The target is a DUF3846 domain-containing protein from Streptomyces. Its site combines a largely hydrophobic face, formed by helices around H66–H75 and Q103–T115, with strand edges around G17–D23 and G118–R120. The binder is an 88-residue minibinder.

Target sequence: MTTEQKNNHALILRTNGEFEIIDWPASGTLETLRTAIGCDYVQAVNISPRLTIWMDEDGTGKHVNHAATMLHVIHADLIGHHHGTAVITSGPDGEGTTQGLTQDDVTGLAAFFLTFTGARIPSQRTK

Starting binder: QDFIFLKAVNVEVINGKLSGTLRPIEDEDDEEPVYNPYPSEKSLENLKEYADYFKKLAERNGGDPKLVKRVKRMERDIKDFEEYLKQQ

Co-folded model of the target and the binder:
Amino acid sequence: MTTEQKNNHALILRTNGEFEIIDWPASGTLETLRTAIGCDYVQAVNISPRLTIWMDEDGTGKHVNHAATMLHVIHADLIGHHHGTAVITSGPDGEGTTQGLTQDDVTGLAAFFLTFTGARIPSQRTK
Amino acid sequence: QDFIFLKAVNVEVINGKLSGTLRPIEDEDDEEPVYNPYPSEKSLENLKEYADYFKKLAERNGGDPKLVKRVKRMERDIKDFEEYLKQQ
Repeated sequence: MTTEQKNNHALILRTNGEFEIIDWPASGTLETLRTAIGCDYVQAVNISPRLTIWMDEDGTGKHVNHAATMLHVIHADLIGHHHGTAVITSGPDGEGTTQGLTQDDVTGLAAFFLTFTGARIPSQRTK
Repeated sequence: QDFIFLKAVNVEVINGKLSGTLRPIEDEDDEEPVYNPYPSEKSLENLKEYADYFKKLAERNGGDPKLVKRVKRMERDIKDFEEYLKQQ
């Protein structure tokens, strides 16, 4: 008998290319985000009904996060780039509470990262 | 526009938790099979959805050769994955 999936995962994407699934806790989610991202103030972008990207609100001085940028581009088009460590969760429920990813969500993101490429590079001055 | 193409390496699934590292794709990577730690019909469905998205993206970008090449690789990977699941 298949059990109902739980919303207890989040995905960390680091600017050096490292990625890992972590537990999305039942409480203290803001502190989880602050610790993972390494900042005091986070911002969220809902890129689809099921996917939210969390990042440093003041992160433009950090390295570009190519994986987070391309994930956004695929789902909702983006002009520009995301910076710093990103955390991927699901979207808010009917009460506005940010949900963690289910295992099906993780499976979908793995298909994206394990077969996927890319981000647009910012324009640079040439010759 | 330029695109950076990434590949996952050192992929592990330990106690249900995926980890690894994305690095730029190298020319020889195009000949290597893709490792998918979630060998299920669900992961195949998701892979097909992303391949379709990139196919449409390539079309909207005038058949950009880099995108078309990537889509063709994804379609080959889907076919290989279908064969793998069929044999399980």

All structures and binding changes here come from computation, with nothing measured. Each round mutates the best design so far, called the reference, and is compared with it.

Round 1 tests S19A/Y50E. Binder S19 lies on a strand against target E20, and Y50, in the second helix, rests on target I74 and F112. The pair is predicted to destabilize the complex severely, and no reliable binding mode emerges. Putting a carboxylate against hydrophobic side chains is a plausible cause, though S19A may contribute.

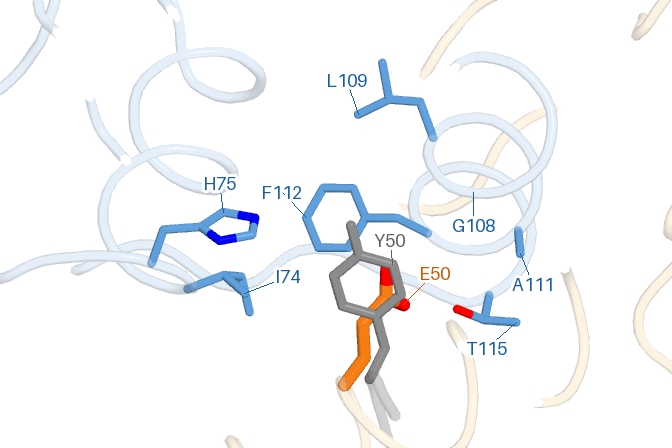
Y50E near target I74, H75 and F112, with the old side chain in gray, the new one in orange and target residues in blue. Only one of the repeated predictions is pictured each time, with dashes for its possible hydrogen bonds; the text follows the consensus of the predictions, so the two can differ.

Round 2 makes P37L in a binder loop, where the proline touches target L114. A large destabilization is predicted. The leucine still touches L114 and also reaches target I121, while binder Y53 picks up target H75, so the contacts don't explain the loss. Proline restricts the backbone and may be holding this loop in shape.

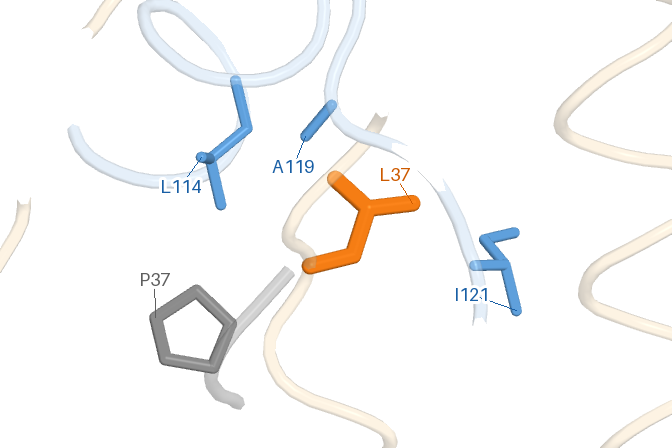
P37L with target L114, A119 and I121, the old binder overlaid on the new pose.

Round 3 changes the neighbor with Y38T. The tyrosine spreads across target V106, T107 and A110. This mutation alone is predicted to destabilize the complex greatly, leaving the binder's placement uncertain. Threonine is probably too short to cover the stretch of helix that the ring spans.

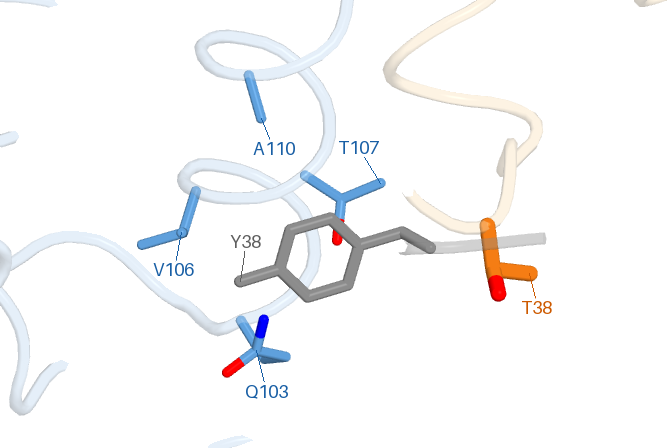
Y38T beside target Q103, V106, T107 and A110.

Round 4 tries R70Q in the binder's third helix, where the arginine only grazes target T115 and T117. Predicted stability is essentially unchanged. Glutamine brushes target F116 and T117 just as lightly, suggesting that the positive charge matters little. The starting design remains the reference.

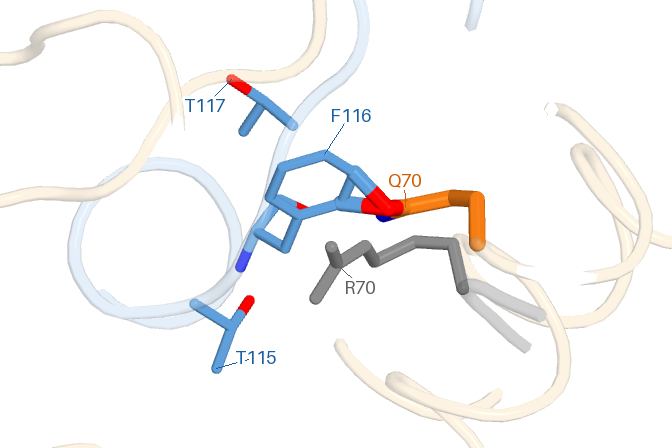
R70Q near target T115, F116 and T117.

Round 5 puts L6M/A8K into the binder's first strand. L6 skims target F116, T117 and G118, while A8 nestles against target F19 and L114. Together they are predicted to destabilize the complex badly, and the binder cannot be placed reliably. A long, charged lysine seems a poor match for the greasy spot that alanine occupies, but the two effects are not separated.

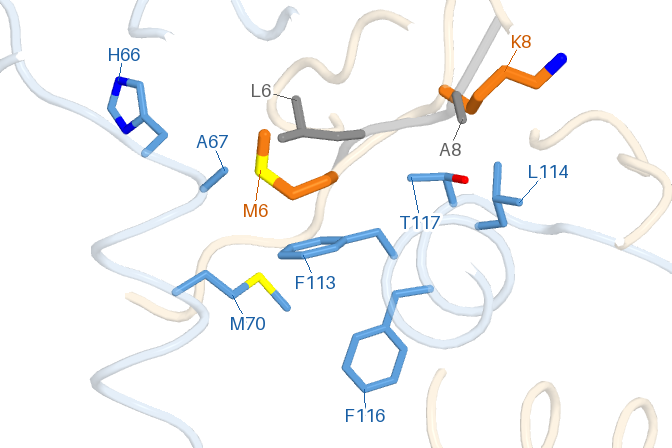
L6M/A8K with target H66, F113, L114, F116 and T117.

Round 6 combines A8I/L22G. A8 again starts against target F19 and L114. Binder L22 hydrogen-bonds backbone to backbone with target G17 and leans on G17, F19 and F113. The prediction is a heavily destabilized complex, with no trustworthy arrangement of the chains. Glycine removes a hydrophobic side chain and loosens the strand, while isoleucine may crowd position 8. Either could be responsible.

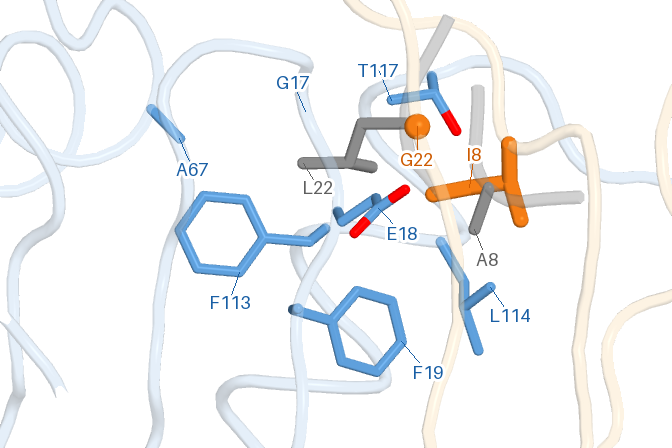
A8I/L22G with target G17, F19, F113 and L114.

Round 7 tests N46A in the second helix, where the asparagine faces target G108. This is predicted to stabilize the complex, and it becomes the new reference. Alanine keeps the same contact. Glycine has no side chain, so a methyl group can probably sit close to the target helix without burying a polar amide. Alanine also favors helix formation more than asparagine does.

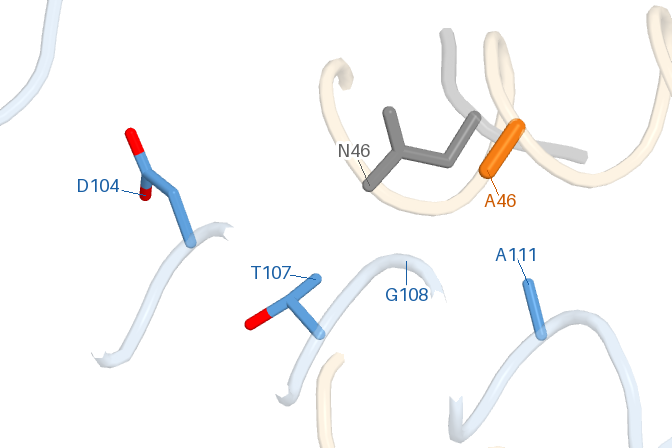
N46A facing target G108, with D104, T107 and A111 nearby.

Round 8 adds L6F/F81L. In the reference, binder L6 makes a backbone hydrogen bond with target T117, and F81, in the third helix, has no consistent target contact. The complex is predicted to gain stability, so both mutations carry forward. F6 keeps the backbone bond and lays its ring against target H66, T117 and A119. L81 stays off the interface, and binder Q1 loses a hydrogen bond to target R120. The ring's wider coverage is an appealing explanation, but F81L could be acting through the binder's own core.

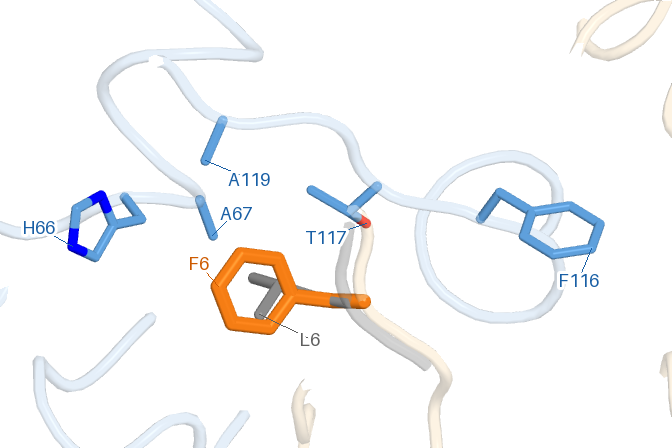
L6F with target H66, T117 and A119.

Round 9 tries D2N/L47M. Binder D2, in the N-terminal loop, touches target I121 and shares a backbone hydrogen bond with it. L47, in the second helix, contacts target A111 and T115. The pair is predicted neither to stabilize nor to destabilize the complex appreciably, and it is not kept. N2 has no lasting contact, M47 retains only A111, and binder A8 loses target F19. A new hydrogen bond from binder Y50 to target H75 may offset these losses.

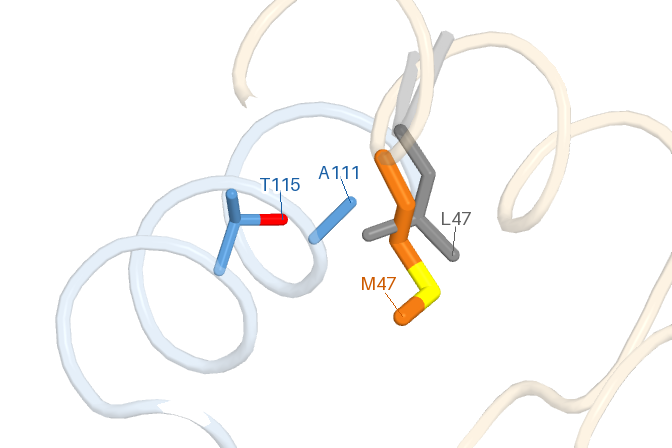
L47M beside target A111 and T115.

Round 10 makes L18V in the binder's third strand. The leucine lies against target F19, and its backbone hydrogen-bonds with target I21. Here the prediction is destabilization. Valine preserves the backbone bond but touches target L114 instead of F19, while binder K17 and T21 gain contacts with target I21 and G17, respectively. Although valine generally suits strands, leucine's extra reach toward F19 appears to matter more.

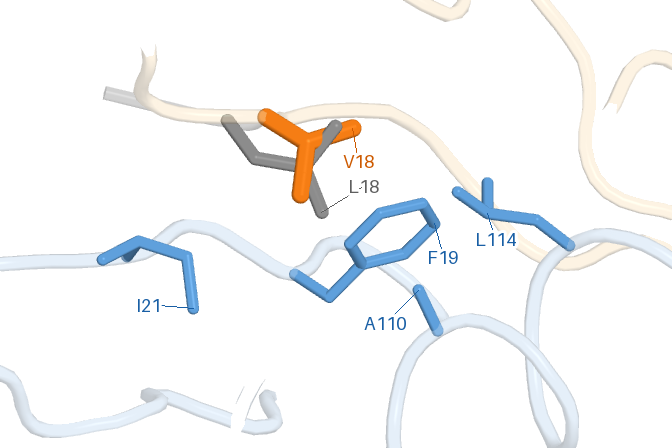
L18V with target F19, I21, A110 and L114.

Round 11 introduces F5W/R70F. Binder F5, in the first strand, sits over target G118, and R70 in this reference touches target F116. The computed stability hardly moves, so the reference stands. W5 extends over F116, T117 and G118, F70 keeps the F116 contact, and binder L47 loses target T115. Extra aromatic surface seems to be tolerated here without adding anything overall.

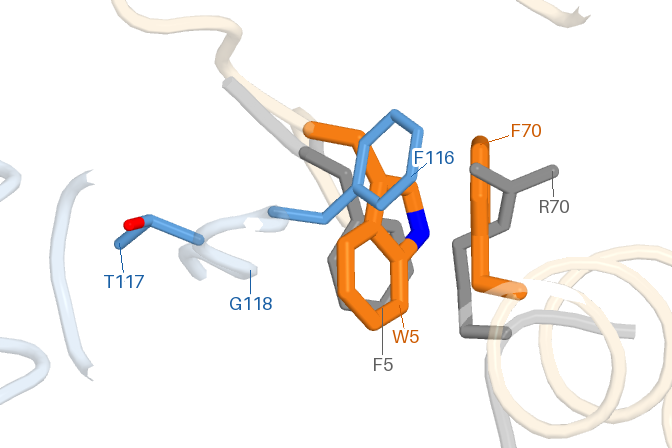
F5W/R70F around target F116, T117 and G118.

Round 12 pairs Y38E/F54M. Binder Y38 covers target V106, T107 and A110, and F54, in the second helix, contacts target I74. The combination is predicted to destabilize the complex. M54 still reaches I74, but E38 makes no stable contact and the binder shifts. Binder D2 and I4 lose their backbone bonds to target I121 and A119, and F5 leaves G118. Binder K42 gains a salt bridge to target D104 and Y50 a hydrogen bond to H75, apparently too little to compensate. Losing the ring at 38 fits the Y38T result, although F54M may share the blame.

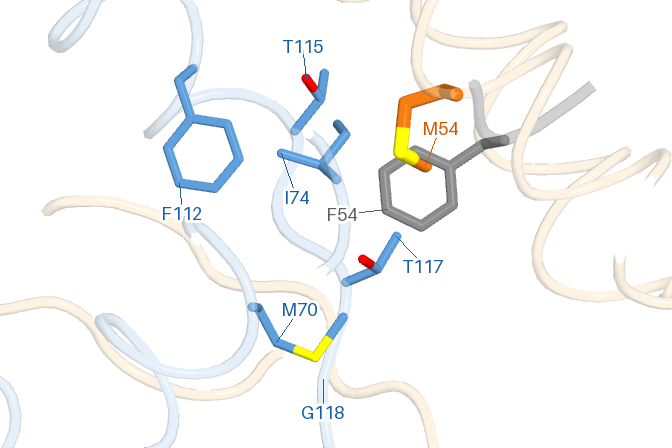
F54M near target M70, I74 and F112.

Round 13 tests K17R in the third strand, where the lysine forms a salt bridge with target D23. No real change in stability is predicted. The arginine only brushes target I21 and does not keep the bridge, which suggests that this ion pair contributes little.

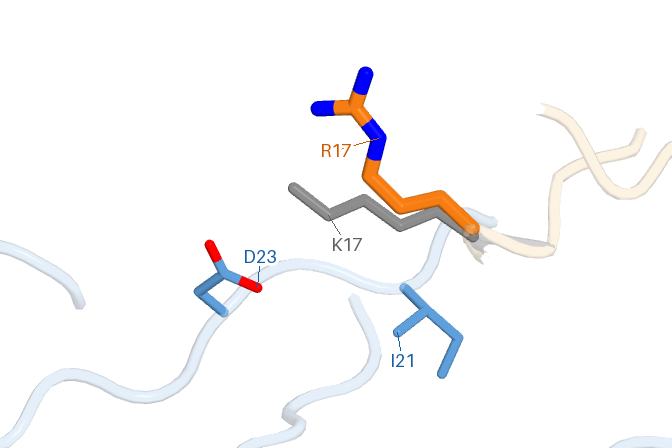
K17R beside target I21 and D23.

Round 14 uses K17R/Y53D. The reference still has K17 paired with target D23, and binder Y53, in the second helix, against target I74. Again the complex is predicted to be about as stable as the reference, which stays. This time R17 does bridge to D23, and D53 still touches I74. The binder shifts, losing the D2 and I4 backbone bonds and I4's contact with I121, while binder I4, F6 and Y35 gain target H66, A67 and P122, respectively. Since K17R alone is neutral, the ring at 53 looks dispensable.

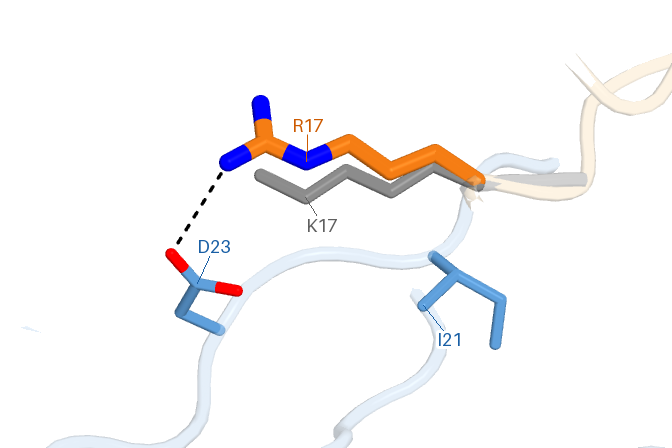
K17R from the K17R/Y53D pair, with target I21 and D23.

Round 15 combines D2N/Y53S. Binder D2 has its backbone bond and contact with target I121, and Y53 lies against target I74. The pair is predicted to stabilize the complex and becomes the reference. N2 and S53 preserve those interactions. Binder K17 now touches target I21, and Y50 both contacts and hydrogen-bonds to target H75. A smaller residue at 53 might let Y50, one helical turn away, settle in. However, that hydrogen bond also appears in rounds 9 and 12 without a net gain, and neither mutation is tested alone.

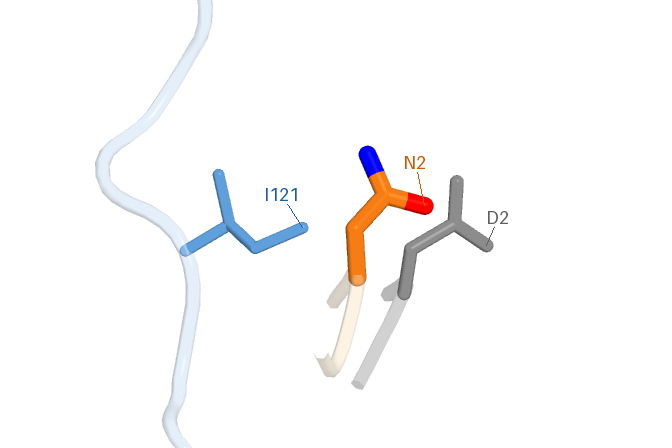
D2N beside target I121.

Round 16 tries L47F/Y50D. Binder L47 contacts target A111 and T115, while Y50 lies against target I74, H75 and F112 and hydrogen-bonds to H75. A large destabilization of the complex is predicted, and the mutations are dropped. The binder shifts, with F47 adding target L114 and F6 adding F116, while K17 loses I21 and R70 loses F116. D50 keeps F112 and hydrogen-bonds to T115 but no longer reaches I74 or H75. As in round 1, an acid replaces the ring at 50, making it the likely culprit, though the bulkier F47 may also interfere.

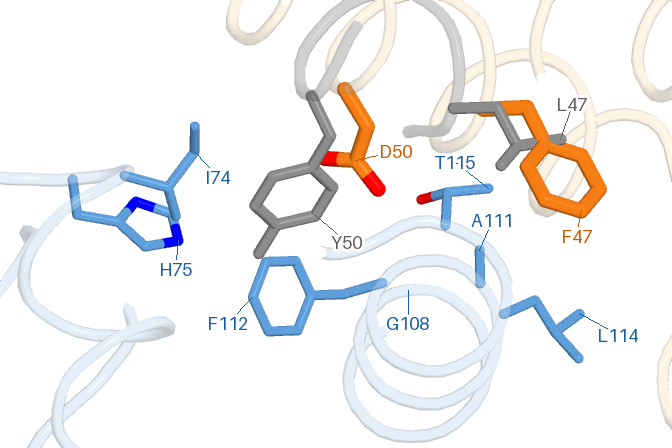
L47F/Y50D with target I74, H75, A111, F112, L114 and T115.

The best design overall comes from round 15 and carries D2N/L6F/N46A/Y53S/F81L. It is predicted to form a far more stable complex than the starting binder, and its interface is modelled with confidence.

Final binder: QNFIFFKAVNVEVINGKLSGTLRPIEDEDDEEPVYNPYPSEKSLEALKEYADSFKKLAERNGGDPKLVKRVKRMERDIKDLEEYLKQQ

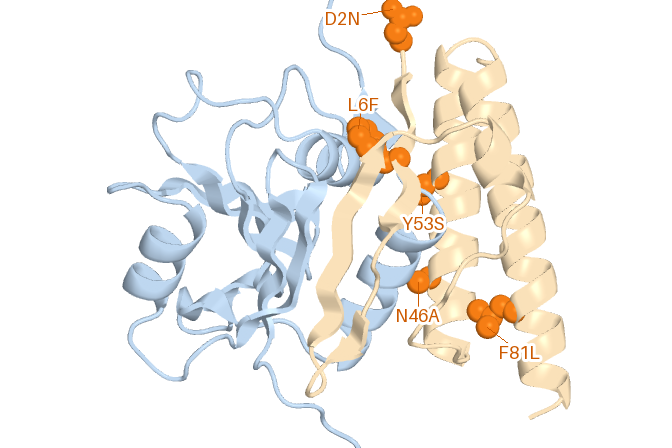
The whole final complex, with the target in pale blue, the binder in pale orange and side chains that differ from the start as orange spheres.

For this target, the predictions favor a binder that pairs with both strand edges and covers the helical face with hydrophobic side chains. Binder positions 2, 4 and 6 make backbone bonds to target I121, A119 and T117, while 18, 20 and 22 pair with I21, F19 and G17. The clearest side-chain preferences, each from a single mutation, are tyrosine at 38 over V106, T107 and A110, proline at 37 beside L114, leucine at 18 against F19, and alanine at 46 opposite G108.

Evidence from paired mutations also favors tyrosine at 50 against I74, H75 and F112, phenylalanine at 6 near H66, alanine at 8 and leucine at 22 around F19, and keeping L47 and F54 on the helices. Binder positions 5, 17, 53 and 70 appear more forgiving, with serine at 53 in the best design. The predictions argue against acids at 38 or 50, larger residues at 8, shorter ones at 18 or 22, and giving up the proline at 37 for extra contact.